User: The target is a bacterial metalloregulator, an ArsR/SmtB family transcription factor.

Target sequence: MASRTAVDDALLQRFQAVAEETRFRIVQLLAEGERCVCELQDELDAAQSRLSFHLRKLKDAGVVADRRDGRWVYYSLVPESLEAMRGFLGEVKPAERWRDGAGGETCCG

Starting minibinder: SDDDEEKFTIVSELLGEIAEELATGKGPKEEIKDMIEYAKEKTKDNPKYAKAVKKAAKIIEKKLNS

Computed backbone of the complex, before any changes:
């Protein structure tokens, strides 16, 4: 059983991959369904060179998958990866109040 | 081949955009190293294009480190 303080490297890599404006927008578009590269170019008003790099980053992190249908390449979200990210966020609960804890000392002294 | 030429065209555009952004101080500078590595990987199977990409990458890396 992994330590509760251990970093899940695969999960961290997925969050890191989506934490960029263009890649975030790619994920938003693919949440509506599978898309081909030309559709992504049009929606993002992005140069093919930059889009190709961003899709590779998302694919390497396991956030998206591609499939070929002849000369056409389509991208879609990987459900397992998105579910892992969703599950992580669902386990985070903010503290109810900062100052209800025990203790007589102030934060700085 | 035509596939190799297309790959080279794509990465040449990418590296050219990076170089222009560094020269003008405009645009995001994040992930320049990753983009360079992507360009090298994309062209590695064609020695002529791989050599050209390495030369362009060296110029960009020098400017990034100055």
């Amino acid at each position: 059983m992994a330590s509760r303080t251990a970093v899940d490297d695969a999960l961290l890599q997925r969050f890191q991959a989506v934490a960029e404006e263009t890649r975030f927008r790619i994920v938003q578009l693919l949440a509506e369904g599978e898309r081909c590269v030309c559709e992504l170019q049009d929606e993002l008003d992005a140069a093919q060179s930059r889009l190709s790099f961003h899709l590779r980053k998302l694919k390497d992190a396991g956030v998206v998958a591609d499939r070929r249908d002849g000369r056409w390449v389509y991208y879609s979200l990987v459900p397992e990866s998105l579910e892992a990210m969703r599950g992580f966020l669902g386990e985070v609960k903010p503290a109810e109040r900062w100052r209800d804890g025990a203790g007589g000392e102030t934060c700085c002294g | 081949s035509d596939d190799d030429e297309e790959k080279f065209t794509i990465v040449s555009e990418l590296l050219g955009e990076i170089a222009e952004e560094l020269a003008t101080g405009k645009g995001p500078k994040e992930e320049i190293k990753d983009m360079i590595e992507y360009a090298k990987e994309k062209t590695k199977d064609n020695p002529k294009y791989a050599k050209a990409v390495k030369k362009a990458a060296k110029i960009i890396e020098k400017k990034l480190n100055s």

Model: All structures here are computed, so every effect on binding is a prediction rather than a measurement.

User: The first candidate puts isoleucine in place of the binder's Asp34 and histidine in place of Tyr38. What happens?

Model: It scores far below the starting design, with no reliable placement on the target. Asp34 forms a salt bridge with the target's Lys57, and Tyr38 hydrogen-bonds to its Ser52 while lying against Phe53 and Arg56. Losing the charge, shrinking the ring or both could be responsible.

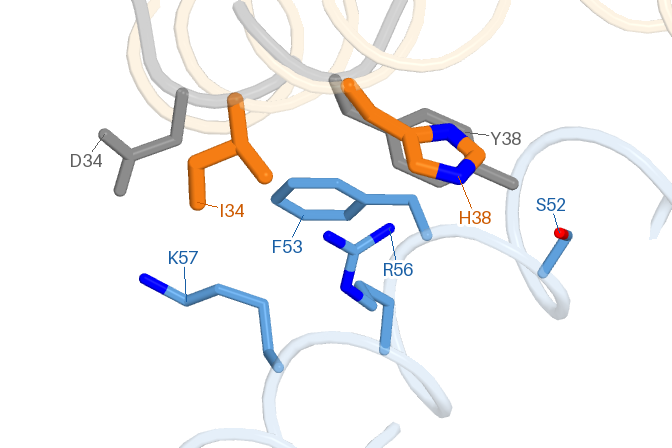
His38 and Ile34 overlaid on the earlier pose near target Ser52, Phe53, Arg56 and Lys57, with old side chains gray, new ones orange and target residues blue. The close-ups each come from a single predicted structure, whose polar contacts are dashed; the description keeps to bonds found in a majority of the models.

User: What about tyrosine in place of Leu14, with tryptophan in place of both Glu17 and Glu21?

Model: The modelled interface deteriorates sharply, leaving the binder's position uncertain. On the first helix, Leu14 rests against the target's Ser49 and Arg50, and both glutamates pair with that arginine. Bulky neutral rings cannot supply those salt bridges.

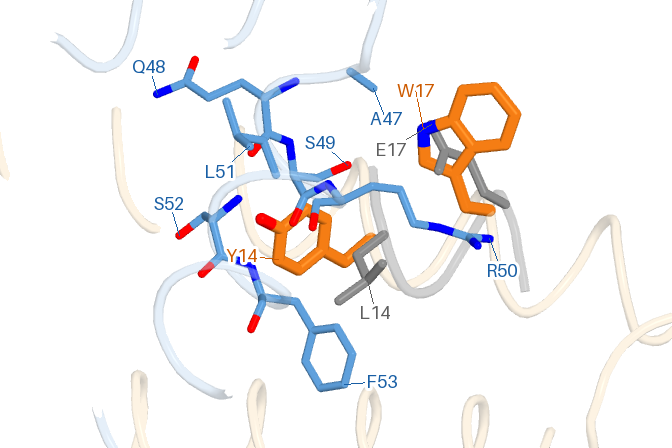
Trp17 and Tyr14 overlaid on the earlier pose near target Ser49, Arg50 and Phe53.

User: And arginine in place of Glu6, aspartate in place of Glu13 and glutamine in place of Glu31?

Model: This underperforms badly in silico and has no dependable pose. Glu6 and Glu13 contribute little contact, whereas Glu31, in the binder's loop, bridges the target's Arg23 and Lys57. Neutralizing it is a plausible cause, though not an isolated one.

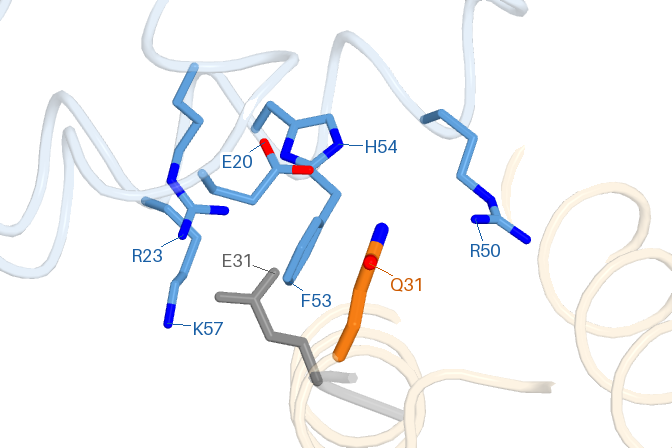
Gln31 overlaid on the earlier pose near target Arg23 and Lys57.

User: How does tyrosine in place of Ile18 fare, with isoleucine in place of Tyr38?

Model: It is predicted to weaken binding greatly, and the docking becomes unreliable. Ile18 only grazes the target's Arg50. Isoleucine at 38 may cover the target's Phe53 and Arg56 less well than a flat ring, or the larger residue at 18 may not fit.

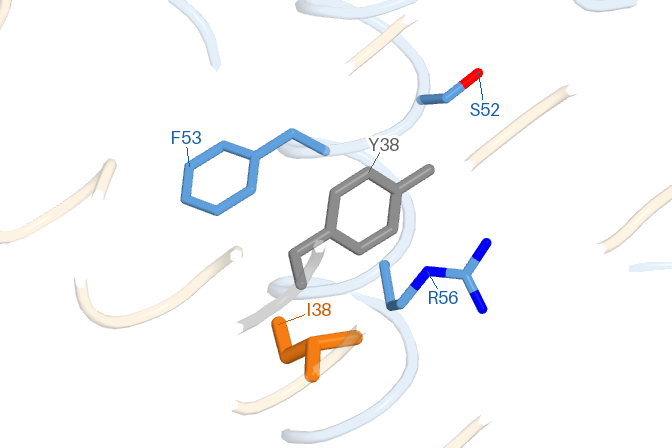
Isoleucine in place of Tyr38, with target Ser52, Phe53 and Arg56.

User: Suppose aspartate goes in place of both Glu13 and Glu41.

Model: The modelled interface improves, and this becomes the working design. Position 13 still just brushes the target's Ser49. On the second helix, Asp41 forms a salt bridge with the target's Arg56, which Glu41 hardly reaches. The shorter side chain may position its charge better, although the mutations are not tested separately.

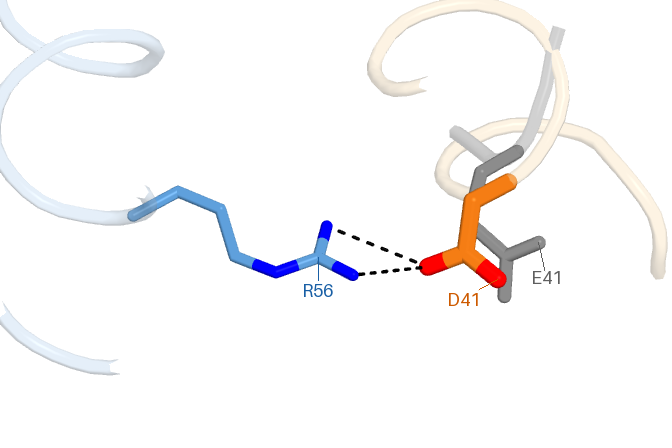
Aspartate in place of Glu41, with target Arg56.

User: From there, what about serine in place of Glu17 and tryptophan in place of Glu31?

Model: The candidate scores far below the working design, without a trustworthy pose. In the working design, Glu17 hydrogen-bonds to the target's Ser49 and pairs with Arg50, while Glu31 meets its Arg23 and Phe53. Both replacements remove an acid facing an arginine.

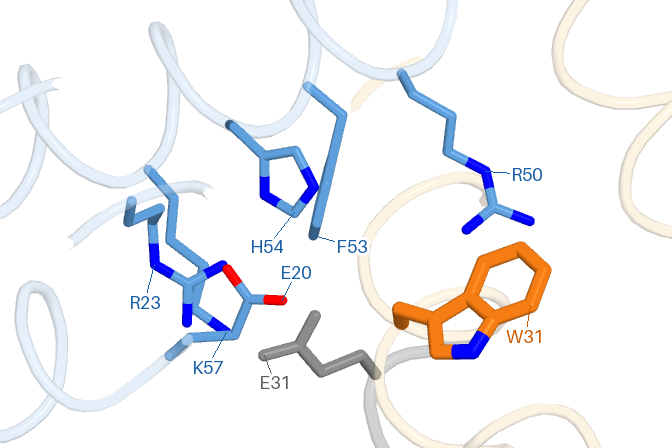
Trp31 overlaid on the earlier pose near target Arg23, Phe53 and Lys57.

User: Next is glutamate in place of Ile10, phenylalanine in place of Leu14 and methionine in place of Glu17.

Model: Predicted binding weakens severely, and no clear arrangement emerges. Ile10 and Leu14 provide nonpolar contact with the target's Ser49. The mutations add charge and bulk there while removing Glu17's bridge to the target's Arg50, and any of these could matter.

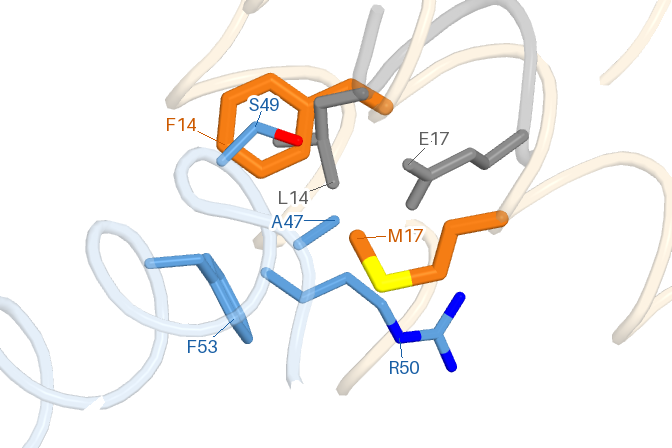
Met17 and Phe14, with target Ser49, Arg50 and Phe53.

User: What do aspartate in place of Glu31 and tyrosine in place of Lys42 do?

Model: The pair underperforms the working design in silico. Asp31 keeps the contacts with the target's Arg23 and Phe53 and adds a bridge to Lys57, but sits near the target's like-charged Glu20. Tyr42 loses Lys42's faint touch on the target's Ser52. These mixed changes do not clearly explain the decline.

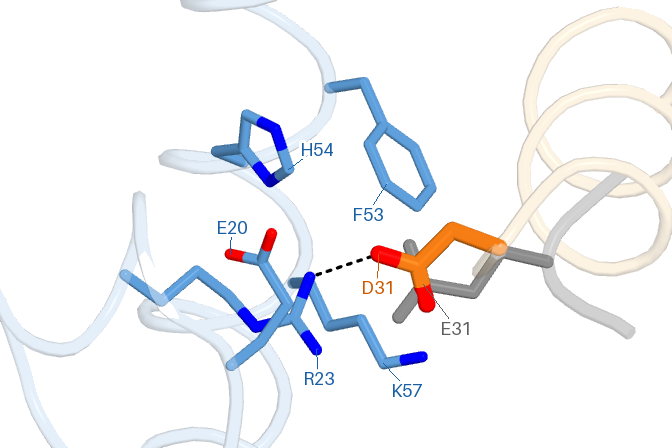
Aspartate in place of Glu31, with target Glu20, Arg23, Phe53 and Lys57.

User: And aspartate in place of Glu17, with arginine in place of Glu31?

Model: Here the modelled interface deteriorates drastically, with no settled pose. Arg31 would bring positive charge toward the target's Arg23, where the glutamate forms a salt bridge. Asp17 keeps its charge but may fall short of the target's Ser49 and Arg50.

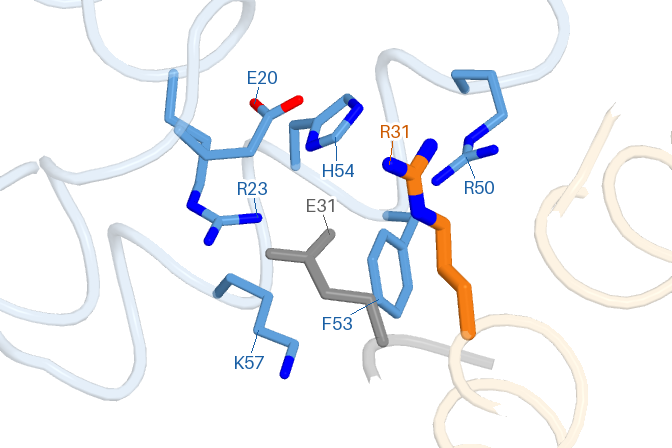
Arginine in place of Glu31, with target Arg23, Phe53 and Lys57.

User: How about arginine in place of Glu17 and valine in place of Glu31?

Model: This scores far below the working design and cannot be placed reliably. Arg17 would probably repel the target's Arg50, and valine has no charge to offer its Arg23.

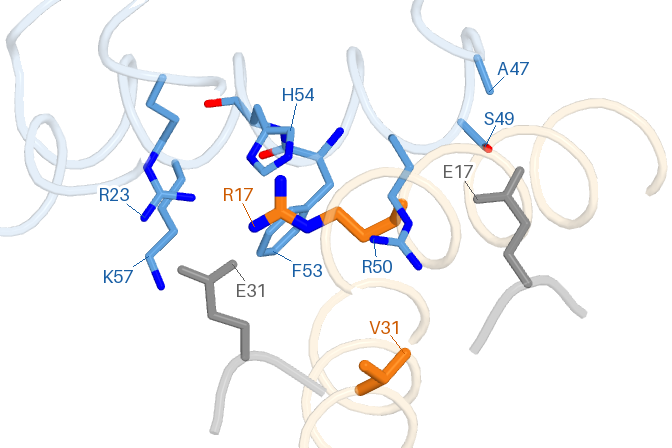
Val31 and Arg17 overlaid on the earlier pose near target Arg23, Arg50 and Phe53.

User: What if aspartate goes in place of Glu17 and Glu21, and methionine in place of Glu31?

Model: A large predicted loss of binding follows, and the pose is uncertain. Both acids paired with the target's Arg50 get shorter, and the one paired with its Arg23 disappears. Their separate effects are unresolved.

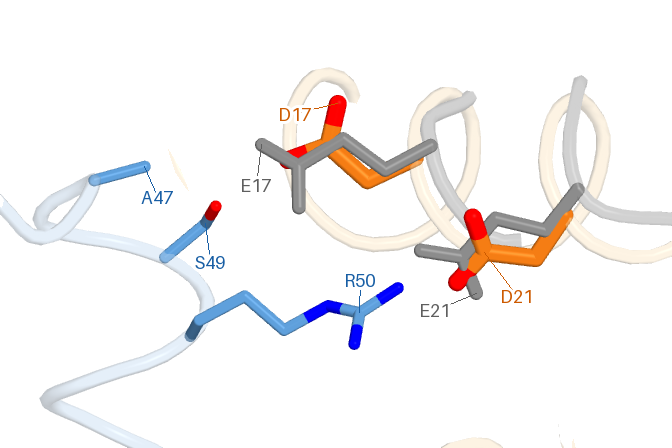
Asp17 and Asp21 overlaid on the earlier pose near target Ser49 and Arg50.

User: Take lysine in place of Thr9, aspartate in place of Glu21 and phenylalanine in place of Tyr38.

Model: This outperforms the working design in silico, and all three mutations carry forward. Position 9 has no steady target contact either way, and Asp21 retains the bridge to the target's Arg50. Phe38 gives up the hydrogen bond to the target's Ser52 yet still lies against Ser52, Phe53 and Arg56. That suggests the ring matters more than its hydroxyl, though no single mutation can be credited.

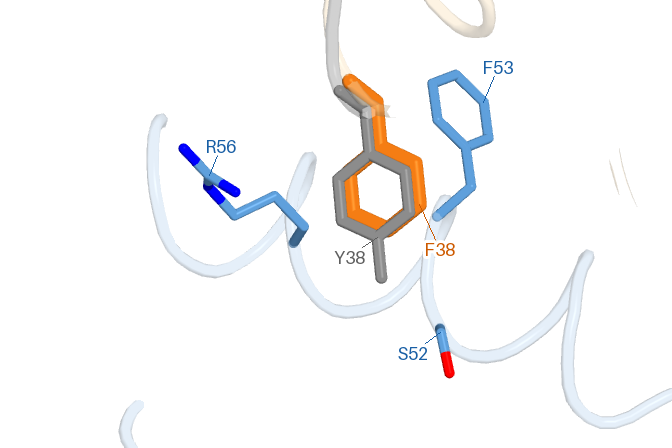
Phenylalanine in place of Tyr38, with target Ser52, Phe53 and Arg56.

User: What follows from arginine in place of Glu6, methionine in place of Ile10 and threonine in place of Glu17?

Model: The modelled interface deteriorates greatly. Arg6 loses a slight contact with the target's Gln48, and position 10 moves from that residue to Ser49 and Ser52. Thr17 offers the target's Arg50 only a hydrogen bond, while the binder's Asp13 takes over bonding to Ser49. The binder's Lys42 also approaches the target's Arg56. That repulsion and the lost salt bridge at 17 may outweigh the new contacts.

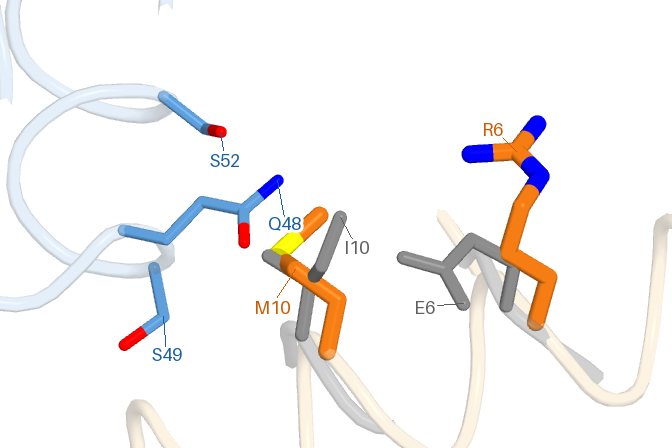
Met10 and Arg6, with target Gln48, Ser49 and Ser52.

User: And serine in place of both Val11 and Glu30?

Model: The pair is predicted to strengthen binding, and it becomes the working design. Neither position steadily touches the target before or after, although the binder's Glu17 gains close packing against the target's Arg50. The effect may be indirect, since the mutated residues' own contacts do not explain it.

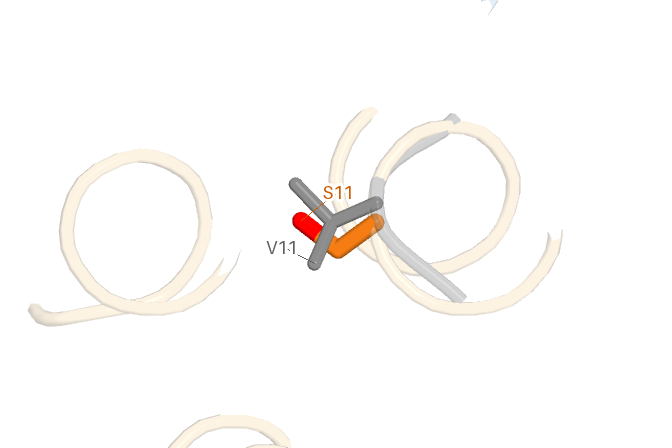
Serine in place of Val11, with no target residue close enough to draw.

User: What about glutamine in place of Asp13, lysine in place of Asp21 and leucine in place of Met35?

Model: It underperforms heavily in silico, with no credible docking. Asp13 only skims the target's Ser49, and Met35 sits against its Phe53. Lys21 is a natural suspect, because it turns an attraction to the target's Arg50 into likely repulsion.

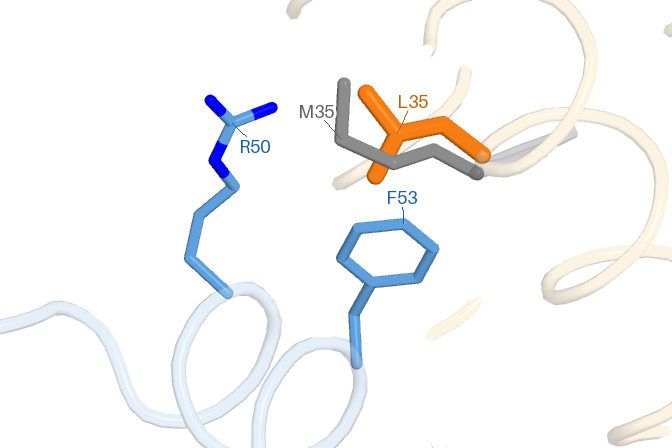
Leucine in place of Met35, with target Arg50 and Phe53.

User: How do leucine in place of Ile10 and tryptophan in place of Glu31 compare?

Model: They score far below the working design, and the placement is doubtful. Ile10 contacts the target's Ser49, while Glu31 now bridges its Arg23 and Lys57 despite nearby Glu20. Losing those bridges seems likelier to matter than the conservative swap at 10.

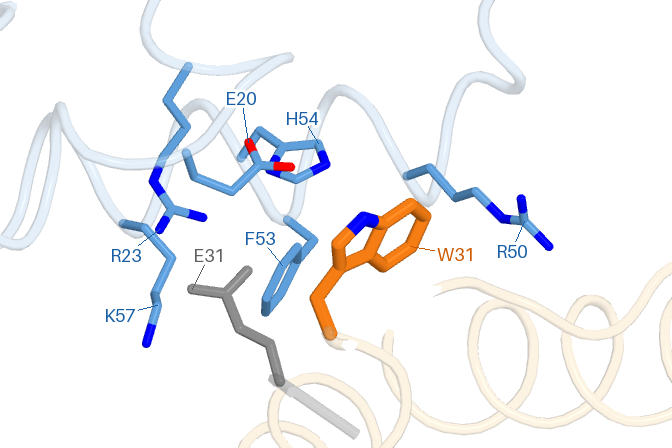
Tryptophan in place of Glu31, with target Glu20, Arg23, Phe53 and Lys57.

User: And phenylalanine in place of Glu6, with threonine in place of Ser12?

Model: The modelled interface holds about level, so the working design stays. Phe6 settles against the target's Gln48, which Glu6 only brushes, and position 12 still lacks steady contact. Extra packing at this edge appears to add little.

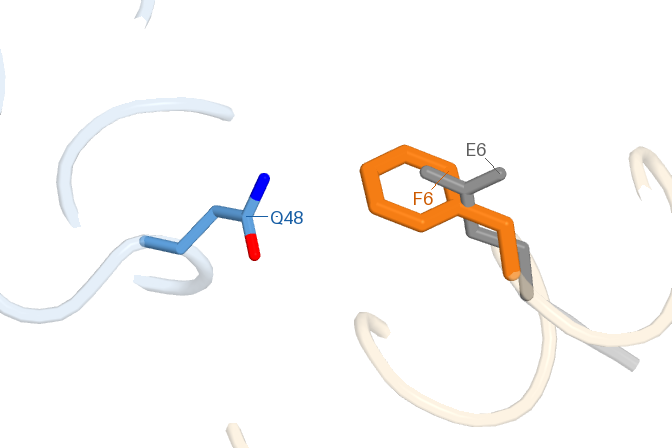
Phenylalanine in place of Glu6, with target Gln48.

User: What happens with tyrosine in place of Leu14 and leucine in place of Met35?

Model: This is predicted to weaken binding substantially. Tyr14 keeps its contacts with the target's Ser49 and Arg50, and Leu35 touches Arg50 as well as Phe53. Elsewhere, however, the binder's Ile10 leaves the target's Ser49, and Glu31 loses Phe53 and Lys57. The new shapes may shift how the whole binder sits.

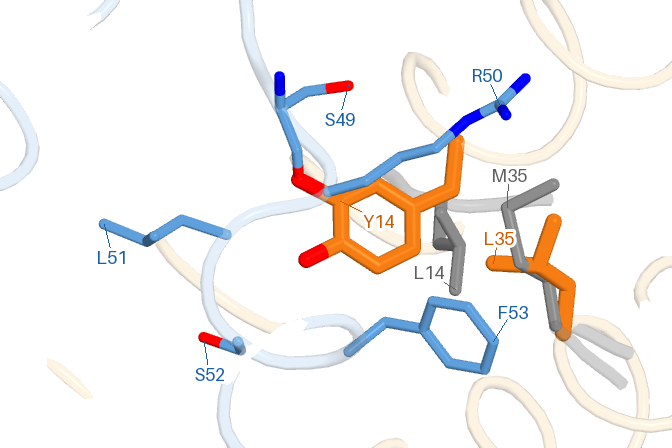
Tyr14 and Leu35, with target Ser49, Arg50 and Phe53.

User: What about isoleucine in place of Leu14 and arginine in place of Glu31?

Model: The candidate scores far below the working design, with no well-defined pose. Isoleucine alters the shape resting on the target's Ser49 and Arg50, and Arg31 would face its positive Arg23 and Lys57, probably repelling both.

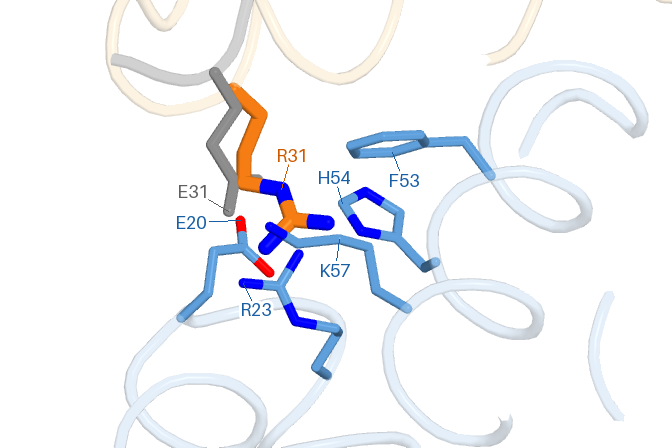
Arg31 overlaid on the earlier pose near target Glu20, Arg23 and Lys57.

User: Which design is best overall, and what does this target want?

Model: The best is the working design, carrying Lys9, Ser11, Asp13, Asp21, Ser30, Phe38 and Asp41. It scores far above the start, with a confidently predicted interface.

Final sequence: SDDDEEKFKISSDLLGEIAEDLATGKGPKSEIKDMIEFAKDKTKDNPKYAKAVKKAAKIIEKKLNS

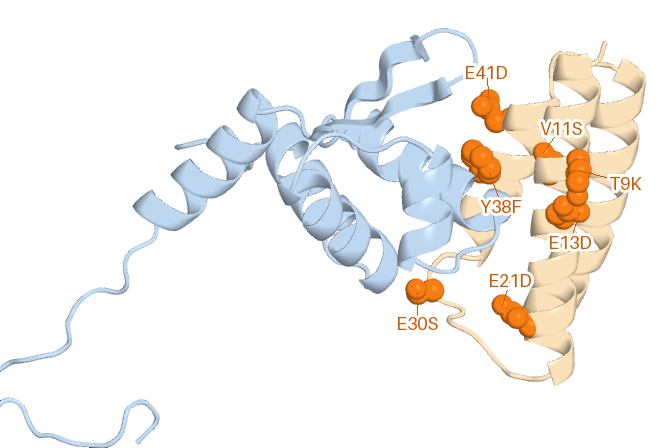
The final complex, with the target pale blue, the binder pale orange and side chains that differ from the start as orange spheres.

The predictions favor acids matched to the target's largely helical, positively charged patch. The binder's Glu17 and Asp21 pair with the target's Arg50, Glu31 with Arg23 and Lys57, Asp34 with Lys57, and Asp41 with Arg56. Glutamate is favored at 17 and 31, while aspartate suits 21 and 41.

Between these charges, the predictions favor closely fitting nonpolar side chains: Ile10 and Leu14 against the target's Ser49, Met35 against Phe53, and a six-membered aromatic ring at 38 across Ser52, Phe53 and Arg56. They disfavor neutralizing or reversing the acids at 17, 21, 31 and 34, or putting bulky rings at 14. Because every candidate combines mutations, these preferences remain inferences from the overall pattern.